Substitutions in a nanobody modelled against SecB

The target is the preprotein translocase subunit SecB from Bacteroidota: MLEAQKAAFSFESFKVPKFSYDEGNHLGTELNVGFLPSGQYNSESGKFELTLKFVTHDVGNENKVVFELTSISIFKFSPAVPFNEIPPFFYKNAIAIIFPYIRSFISTLTLQADTKLLKLGLMNLSNLEKPLIANTTEV

The starting binder is a 117-residue nanobody: QVQLQESGGGLVQAGGSLRLSCAASGSTVSTYVMGWYRQAPGKQRELVAVIDDDKIYYADSVKGRFTISRDNAKNTVYLQMDSLRPEDTAVYYCNALDLLRGAREYWGQGTQVTVSS

Modelled complex:
């Protein structure tokens, strides 16, 4: 029997529309790394737009931004589901899908800028599901 | 390092109310993403509520019955649980996430909530 599939989604695209790197803002010895996820969901089209900002601050220089990156990822639910029926596992899985793309972008930048300041290492970003889900809105 | 201590759990009859508290020490958590999870026996831990600045999320199973709030002056987060049901029986865990310092995550030890029919 063909049972109606639970919400199924696909990863459609990833891009970095904005980034900056200012090595001159690094004057201290410590960098803090921050993440700012958010989402916008259109329940008619099934389109989920995930925005993830990655920022490093120089603690020893008035928390000036050394590196920032804004990424936009598009996911599509087929068929579209109501906003309240987005499966909870989507939010964690979406983060896991896009993180390798962010790591690849940063690794490329590190090589081209001849810098060692932008190391992500082994990070567990599954905990970003909380801020993502709290900052996701229906459009 | 942040330490989280939950309190306010206990035994309550169905339809009753409890207020859980999560007191944070070691650092101010006013900029952290705070949340409550619960885990019933034999089940996976599930997200119940999140507060991130002025943005609040509730799981569908508790929406309209539970209220998350924070008091930054007391470095404390609350979960007001009204109209409790036996299905709400679980260990409730406070969770703090520091998005500004590498997405560091802290967990409390949990507090038992038991709702009798």
């Amino acid at each position: 029997m063909l049972e109606a599939q639970k919400a199924a989604f696909s990863f459609e695209s990833f891009k970095v529309p904005k980034f900056s790197y200012d090595e001159g803002n690094h004057l201290g010895t410590e960098l803090n790394v921050g993440f700012l996820p958010s989402g916008q969901y259109n329940s008619e089209s099934g389109k989920f737009e995930l925005t993830l900002k990655f920022v490093t601050h120089d603690v020893g220089n008035e928390n000036k931004v050394v590196f920032e990156l804004t990424s936009i990822s598009i996911f599509k639910f087929s068929p579209a589901v109501p906003f309240n029926e987005i499966p909870p596992f989507f939010y964690k899985n979406a983060i896991a899908i896009i993180f390798p793309y962010i790591r690849s972008f940063i690794s490329t930048l590190t090589l081209q800028a001849d810098t060692k300041l932008l190391k992500l290492g082994l990070m567990n970003l599954s905990n970003l599901e909380k801020p993502l889900i709290a900052n996701t809105t229906e459009v | 390092q942040v330490q989280l201590q939950e309190s306010g759990g206990g035994l309550v009859q169905a339809g009753g109310s409890l207020r859980l508290s999560c007191a944070a020490s070691g650092s101010t958590v006013s900029t952290y993403v705070m949340g409550w999870y619960r885990q019933a026996p034999g089940k996976q831990r599930e997200l119940v509520a999140v507060i991130d600045d002025d943005k609040i999320y509730y799981a569908d199973s508790v929406k309209g019955r539970f209220t998350i709030s924070r008091d930054n002056a007391k470095n404390t987060v609350y979960l007001q649980m009204d109209s409790l049901r036996p299905e709400d029986t679980a260990v409730y865990y406070c969770n703090a996430l520091d998005l500004l310092r590498g997405a560091r995550e802290y967990w409390g030890q949990g507090t038992q909530v038991t709702v009798s029919s």

The site on the target combines a strand (Leu31 to Pro37), a loop (Met123 and Asn124) and a helical stretch within Leu125 to Asn135. The binder's CDR3 runs along the strand and also touches the helical stretch, which CDR1, CDR2 and part of the framework face. Residues are numbered sequentially along each chain, without an antibody numbering scheme.

All structures and changes in binding here are computed, and none has been checked by experiment. Each variant carries one substitution in the template, meaning the best binder up to that point.

Variant 1. Is Gly102Trp, in CDR3, likely to gain or lose affinity for the target? Prediction: it is likely to lose a great deal. The template's Gly102 forms a backbone-to-backbone hydrogen bond with target Val33, but the tryptophan variant cannot be placed with confidence. So large a ring may not fit this close to the strand. Gly102 stays.

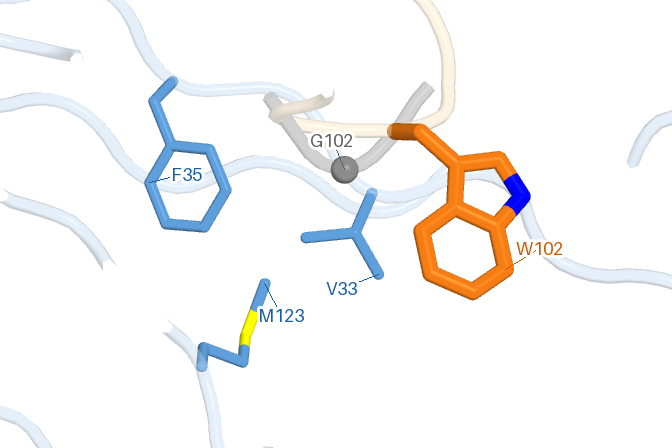
Gly102Trp laid onto the template's pose near target Val33, Phe35 and Met123, with the old side chain gray, the new one orange and target residues blue. Dashes in these pictures mark polar contacts in a single prediction; only those that persist from model to model count as bonds in the text.

Variant 2. Suppose Leu97Gln is introduced into CDR3. What happens to binding? Prediction: it probably weakens sharply. Leu97 rests against target Asn127, Lys130 and Pro131, and with glutamine no reliable binding arrangement emerges. A polar amide is plausibly a poor replacement for a hydrocarbon side chain here. The template keeps leucine.

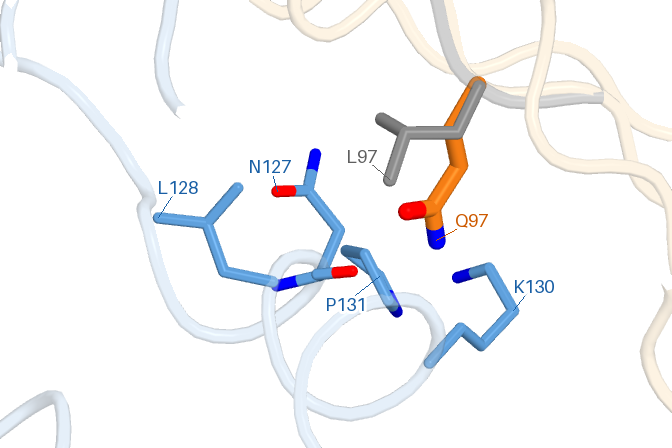
Leu97Gln superimposed on the template's pose, beside target Asn127, Leu128, Lys130 and Pro131.

Variant 3. How would Asn95Val, in CDR3, change the interaction with the target? Prediction: it would weaken it greatly. Asn95 touches target Lys130 and hydrogen-bonds to it, while the variant's position on the target is uncertain. Valine cannot accept a side-chain hydrogen bond, which may leave the lysine's charged tip short of a partner. Asn95 is retained.

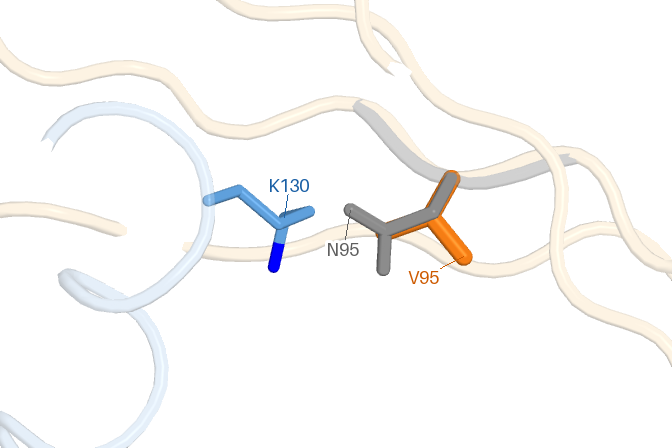
Asn95Val overlaid on the template's pose, next to target Lys130.

Variant 4. Is Ala103Leu, in CDR3, likely to raise or lower affinity? Prediction: it is likely to raise it. Ala103 touches target Phe35, and its backbone hydrogen-bonds to target Asn127. Leucine keeps both contacts and reaches target Leu128, while binder Leu99 gains contact with target Leu36. The longer side chain seems to fill hydrophobic space between strand and helix. This variant becomes the template.

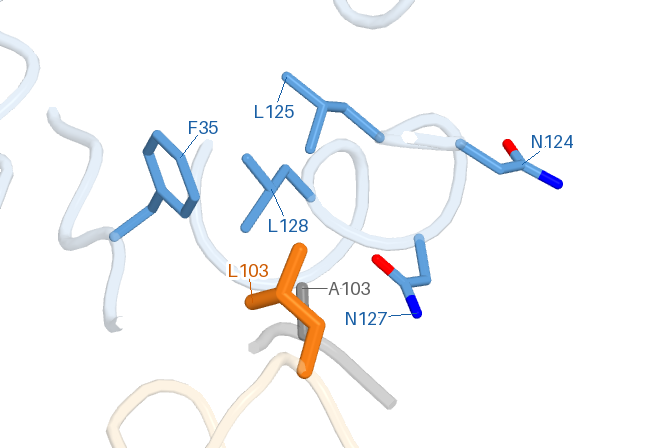
Ala103Leu among target Phe35, Asn124, Leu125, Asn127 and Leu128.

Variant 5. Suppose the binder receives Gly102Asn. What happens to its binding? Prediction: it likely improves. Asparagine preserves glycine's backbone pairing with target Val33 and adds hydrogen bonds to target Asn32 and the Val33 backbone. Nearby, the hydrogen bond to target Asn127 passes from the backbone of binder Leu103 to binder Glu105. A compact amide apparently suits the polar strand edge where tryptophan does not. Asn102 is carried forward.

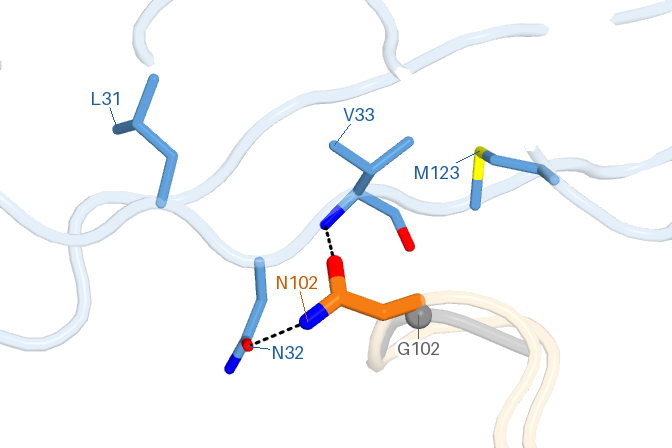
Gly102Asn beside target Leu31, Asn32, Val33 and Met123.

Variant 6. How would Val50Ser, in CDR2, affect the interaction? Prediction: it would weaken it substantially. Val50 lies against target Lys130 and Ala134, whereas serine reaches only the lysine. Binder Glu105 also loses its hydrogen bond to target Asn127. The smaller, polar side chain probably covers this part of the helix poorly. Val50 remains.

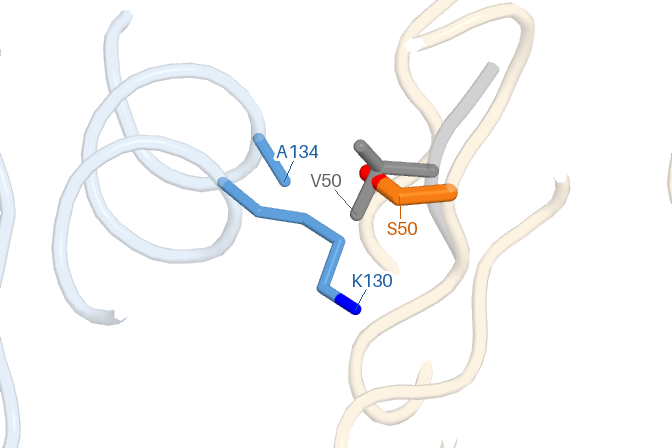
Val50Ser facing target Lys130 and Ala134.

Variant 7. Does Leu103Tyr stand to gain or lose affinity? Prediction: it stands to lose heavily. In the current template, Leu103 nestles against target Phe35, Met123 and Leu128. The tyrosine variant yields no dependable model of the complex. A rigid ring tipped with a hydroxyl may be too long and too polar for this hydrophobic pocket. Leucine stays.

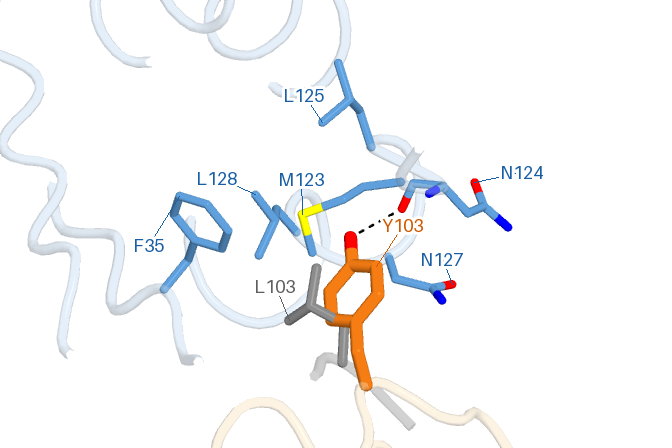
Leu103Tyr with target Phe35, Met123, Asn124, Leu125, Asn127 and Leu128.

Variant 8. Suppose Leu103Gly is introduced. What becomes of binding? Prediction: it probably becomes much weaker. Glycine makes a backbone hydrogen bond to target Asn127 but gives up leucine's packing against target Phe35, Met123 and Leu128. Binder Glu105 loses its bond to Asn127, and binder Leu100 gains contact with target Leu36. Emptying the pocket, and perhaps loosening the loop, seems to outweigh the new contacts. The template is unchanged.

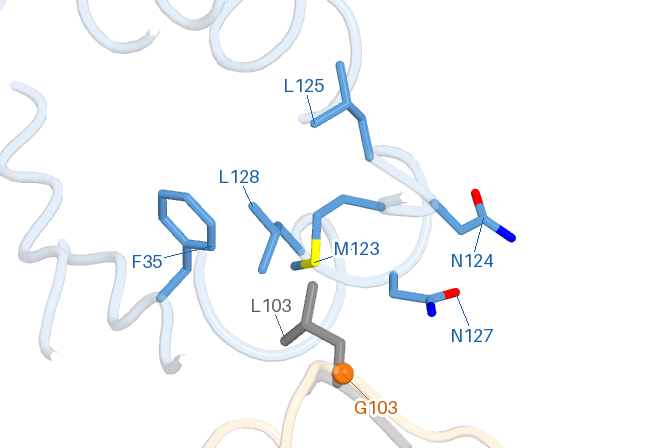
Leu103Gly surrounded by target Phe35, Met123, Asn124, Leu125, Asn127 and Leu128.

Variant 9. How would Asp52Trp, in CDR2, change the interaction? Prediction: it would strengthen it. Asp52 hydrogen-bonds to target Asn135. Tryptophan instead lies across target Leu36, Pro131 and Asn135, spanning strand and helix. Its broad nonpolar face appears to be worth more than the aspartate's bond, even though binder Glu105 also loses its hydrogen bond to target Asn127. Trp52 joins the template.

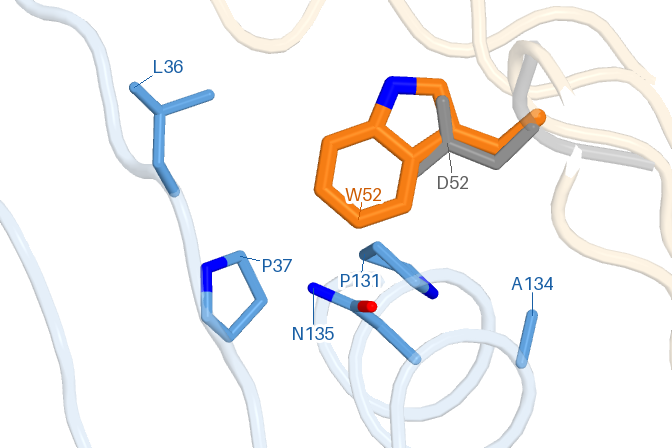
Asp52Trp near target Leu36, Pro37, Pro131, Ala134 and Asn135.

Variant 10. Is Leu100Phe, in CDR3, likely to gain or lose affinity? Prediction: likely neither, as affinity probably holds. Leu100 only grazes target Asn32, Val33, Gly34 and Leu36. Phenylalanine settles against Leu36, but binder Leu103 loses contact with target Met123. These changes may offset each other, or this peripheral position may simply matter little. The template keeps Leu100.

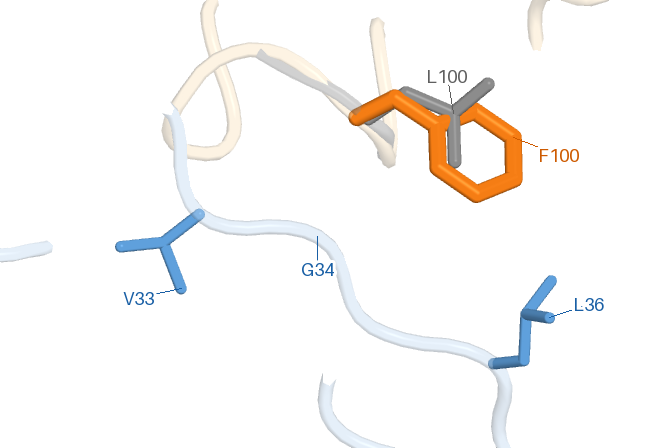
Leu100Phe alongside target Val33, Gly34 and Leu36.

Variant 11. Suppose Tyr57His is introduced into CDR2. What happens to binding? Prediction: probably little change at all. Histidine touches target Ile133 and Ala134 just as tyrosine does. Either flat ring seems able to cover this patch of helix, which suggests that the tyrosine hydroxyl adds little. Tyr57 is retained.

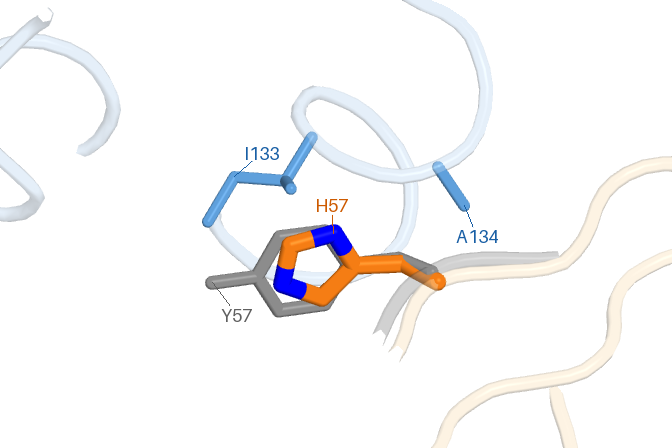
Tyr57His against target Ile133 and Ala134.

Variant 12. How would Leu97Gln change the interaction in the present template? Prediction: it would weaken it greatly, as in the starting binder. Glutamine touches target Asn127 and hydrogen-bonds to its backbone, but lacks leucine's contacts with target Lys130 and Pro131. Binder Tyr37 loses its hydrogen bond to Lys130 and binder Lys55 its contact with target Ala134, while binder Leu99 gains target Leu36. The new polar bond apparently cannot replace the lost packing. Leu97 stays.

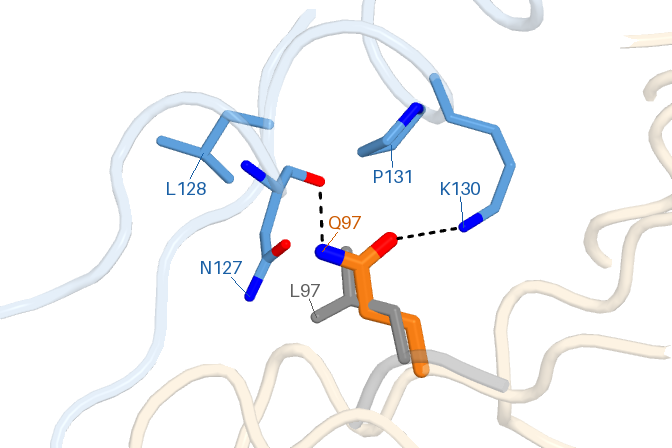
Leu97Gln among target Asn127, Leu128, Lys130 and Pro131.

Variant 13. Is Val50Thr likely to gain or lose affinity? Prediction: it is likely to lose affinity. Valine contacts target Lys130 and Ala134, but threonine only brushes the alanine. Binder Lys55 also leaves Ala134, binder Asn95 loses its hydrogen bond to Lys130, and binder Leu97 stops touching that lysine, although binder Leu99 gains target Leu36. Threonine is close to valine in shape, so polarity is the likely problem, as it may be with serine. Val50 remains.

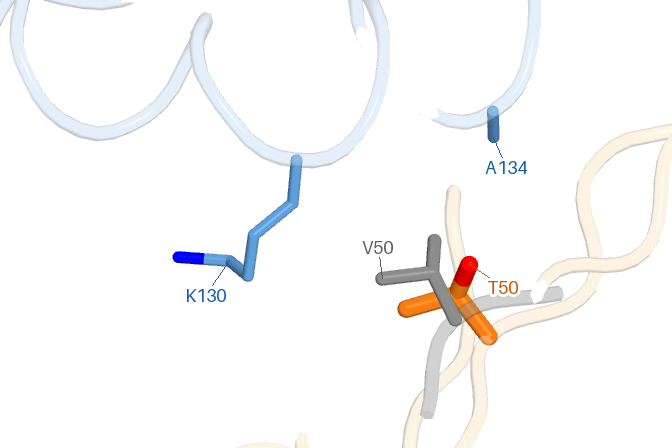
Val50Thr next to target Lys130 and Ala134.

Variant 14. Suppose Trp52Tyr is introduced. What happens to binding? Prediction: it probably weakens. Of tryptophan's partners, target Leu36, Pro131 and Asn135, tyrosine keeps only the proline, and binder Leu97 loses its own contact with that residue. A single ring seems too narrow to bridge strand and helix. The template keeps Trp52.

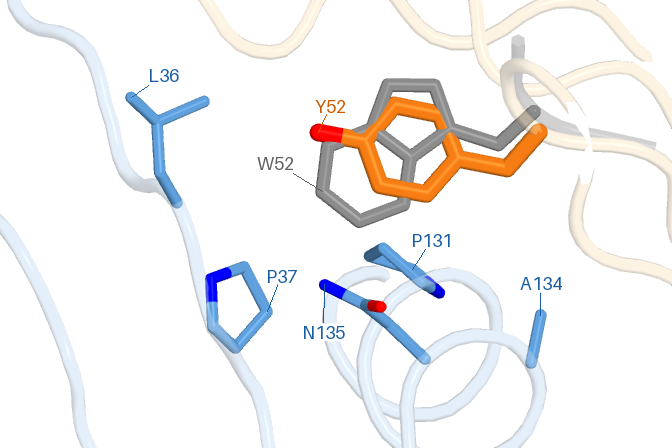
Trp52Tyr with target Leu36, Pro37, Pro131, Ala134 and Asn135.

Variant 15. How would Glu105Trp, in CDR3, alter the interaction? Prediction: it would weaken it severely. Glu105 forms a salt bridge with target Lys130, and the tryptophan variant has no trustworthy placement on the target. Losing the negative charge is a plausible cause, though added bulk could also contribute. Glu105 stays.

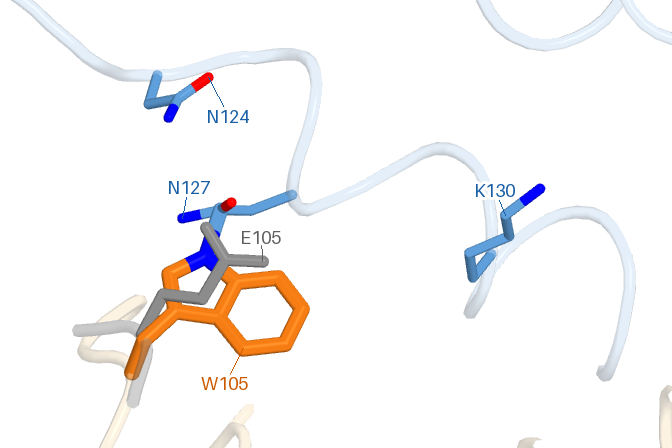
Glu105Trp near target Asn124, Asn127 and Lys130.

Variant 16. Is Val33Arg, in the binder's CDR1, likely to gain or lose affinity? Prediction: it is likely to lose much of it. Binder Val33 sits against target Lys130 and Pro131, and with arginine the model finds no convincing way to dock. A long, positively charged side chain may both crowd this spot and repel the lysine. The valine is kept.

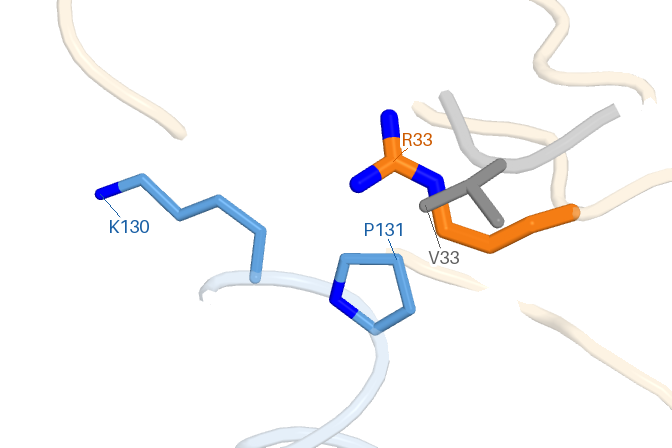
Val33Arg in the binder, facing target Lys130 and Pro131.

Variant 17. Suppose Leu103Phe is introduced. What happens to binding? Prediction: it probably weakens. Phenylalanine keeps leucine's contacts with target Phe35, Met123 and Leu128 and adds target Gly34 and Leu125, while binder Leu99 and Leu100 gain target Leu36. However, the backbone hydrogen bond to target Asn127, present again in this template, is lost. The contacts alone do not explain the decline, but the tyrosine result also suggests that rings fit this pocket poorly. Leu103 stays.

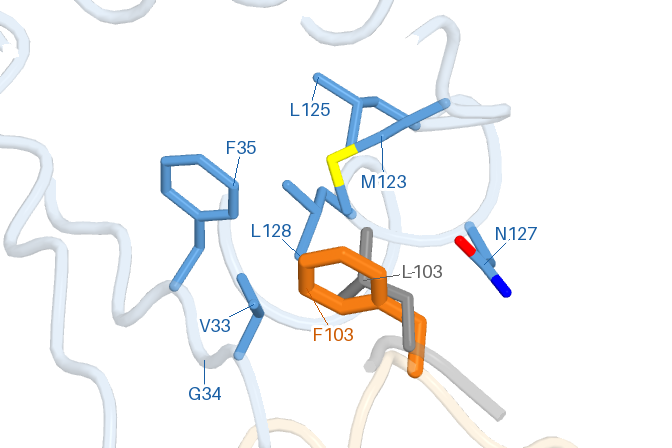
Leu103Phe among target Val33, Gly34, Phe35, Met123, Leu125, Asn127 and Leu128.

The best design overall is variant 9, which combines Asp52Trp/Gly102Asn/Ala103Leu. Its interface is modelled with confidence, and it is predicted to bind far better than the starting nanobody.

Its sequence is: QVQLQESGGGLVQAGGSLRLSCAASGSTVSTYVMGWYRQAPGKQRELVAVIWDDKIYYADSVKGRFTISRDNAKNTVYLQMDSLRPEDTAVYYCNALDLLRNLREYWGQGTQVTVSS

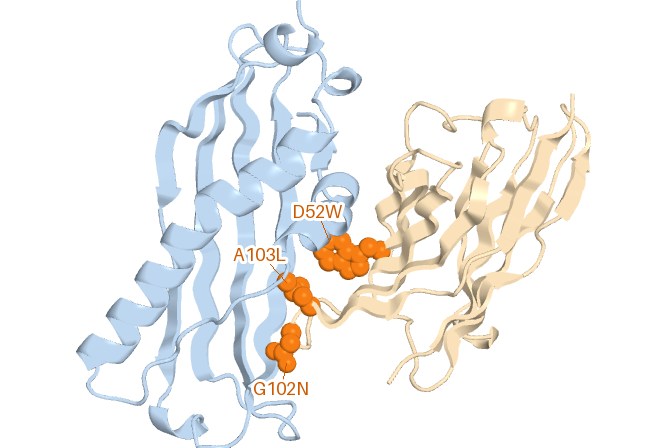
The final complex, with the target pale blue, the binder pale orange and the side chains that differ from the start as orange spheres.

The predictions favor a binder that surrounds target Lys130 with polar partners for its tip and nonpolar side chains for its stem. Binder Glu105 supplies the salt bridge, and Asn95 and framework Tyr37 supply hydrogen bonds. Binder Val33, Val50, Leu97 and framework Leu47 provide the packing, although neither framework position is varied here.

Along the target's strand, the predictions favor backbone pairing through binder positions 99 and 102, with a compact amide at 102 for extra hydrogen bonds. Binder position 103 does best with leucine in the pocket of target Phe35, Met123 and Leu128, and position 52 with tryptophan across target Leu36, Pro131 and Asn135. Positions 57 and 100 tolerate the similar side chains tried.

The binder changes to avoid, on these predictions, are polar residues at 50 or 97, arginine at 33, loss of the lysine's partners at 95 or 105, tryptophan at 102, a smaller ring at 52, and either glycine or an aromatic ring at 103.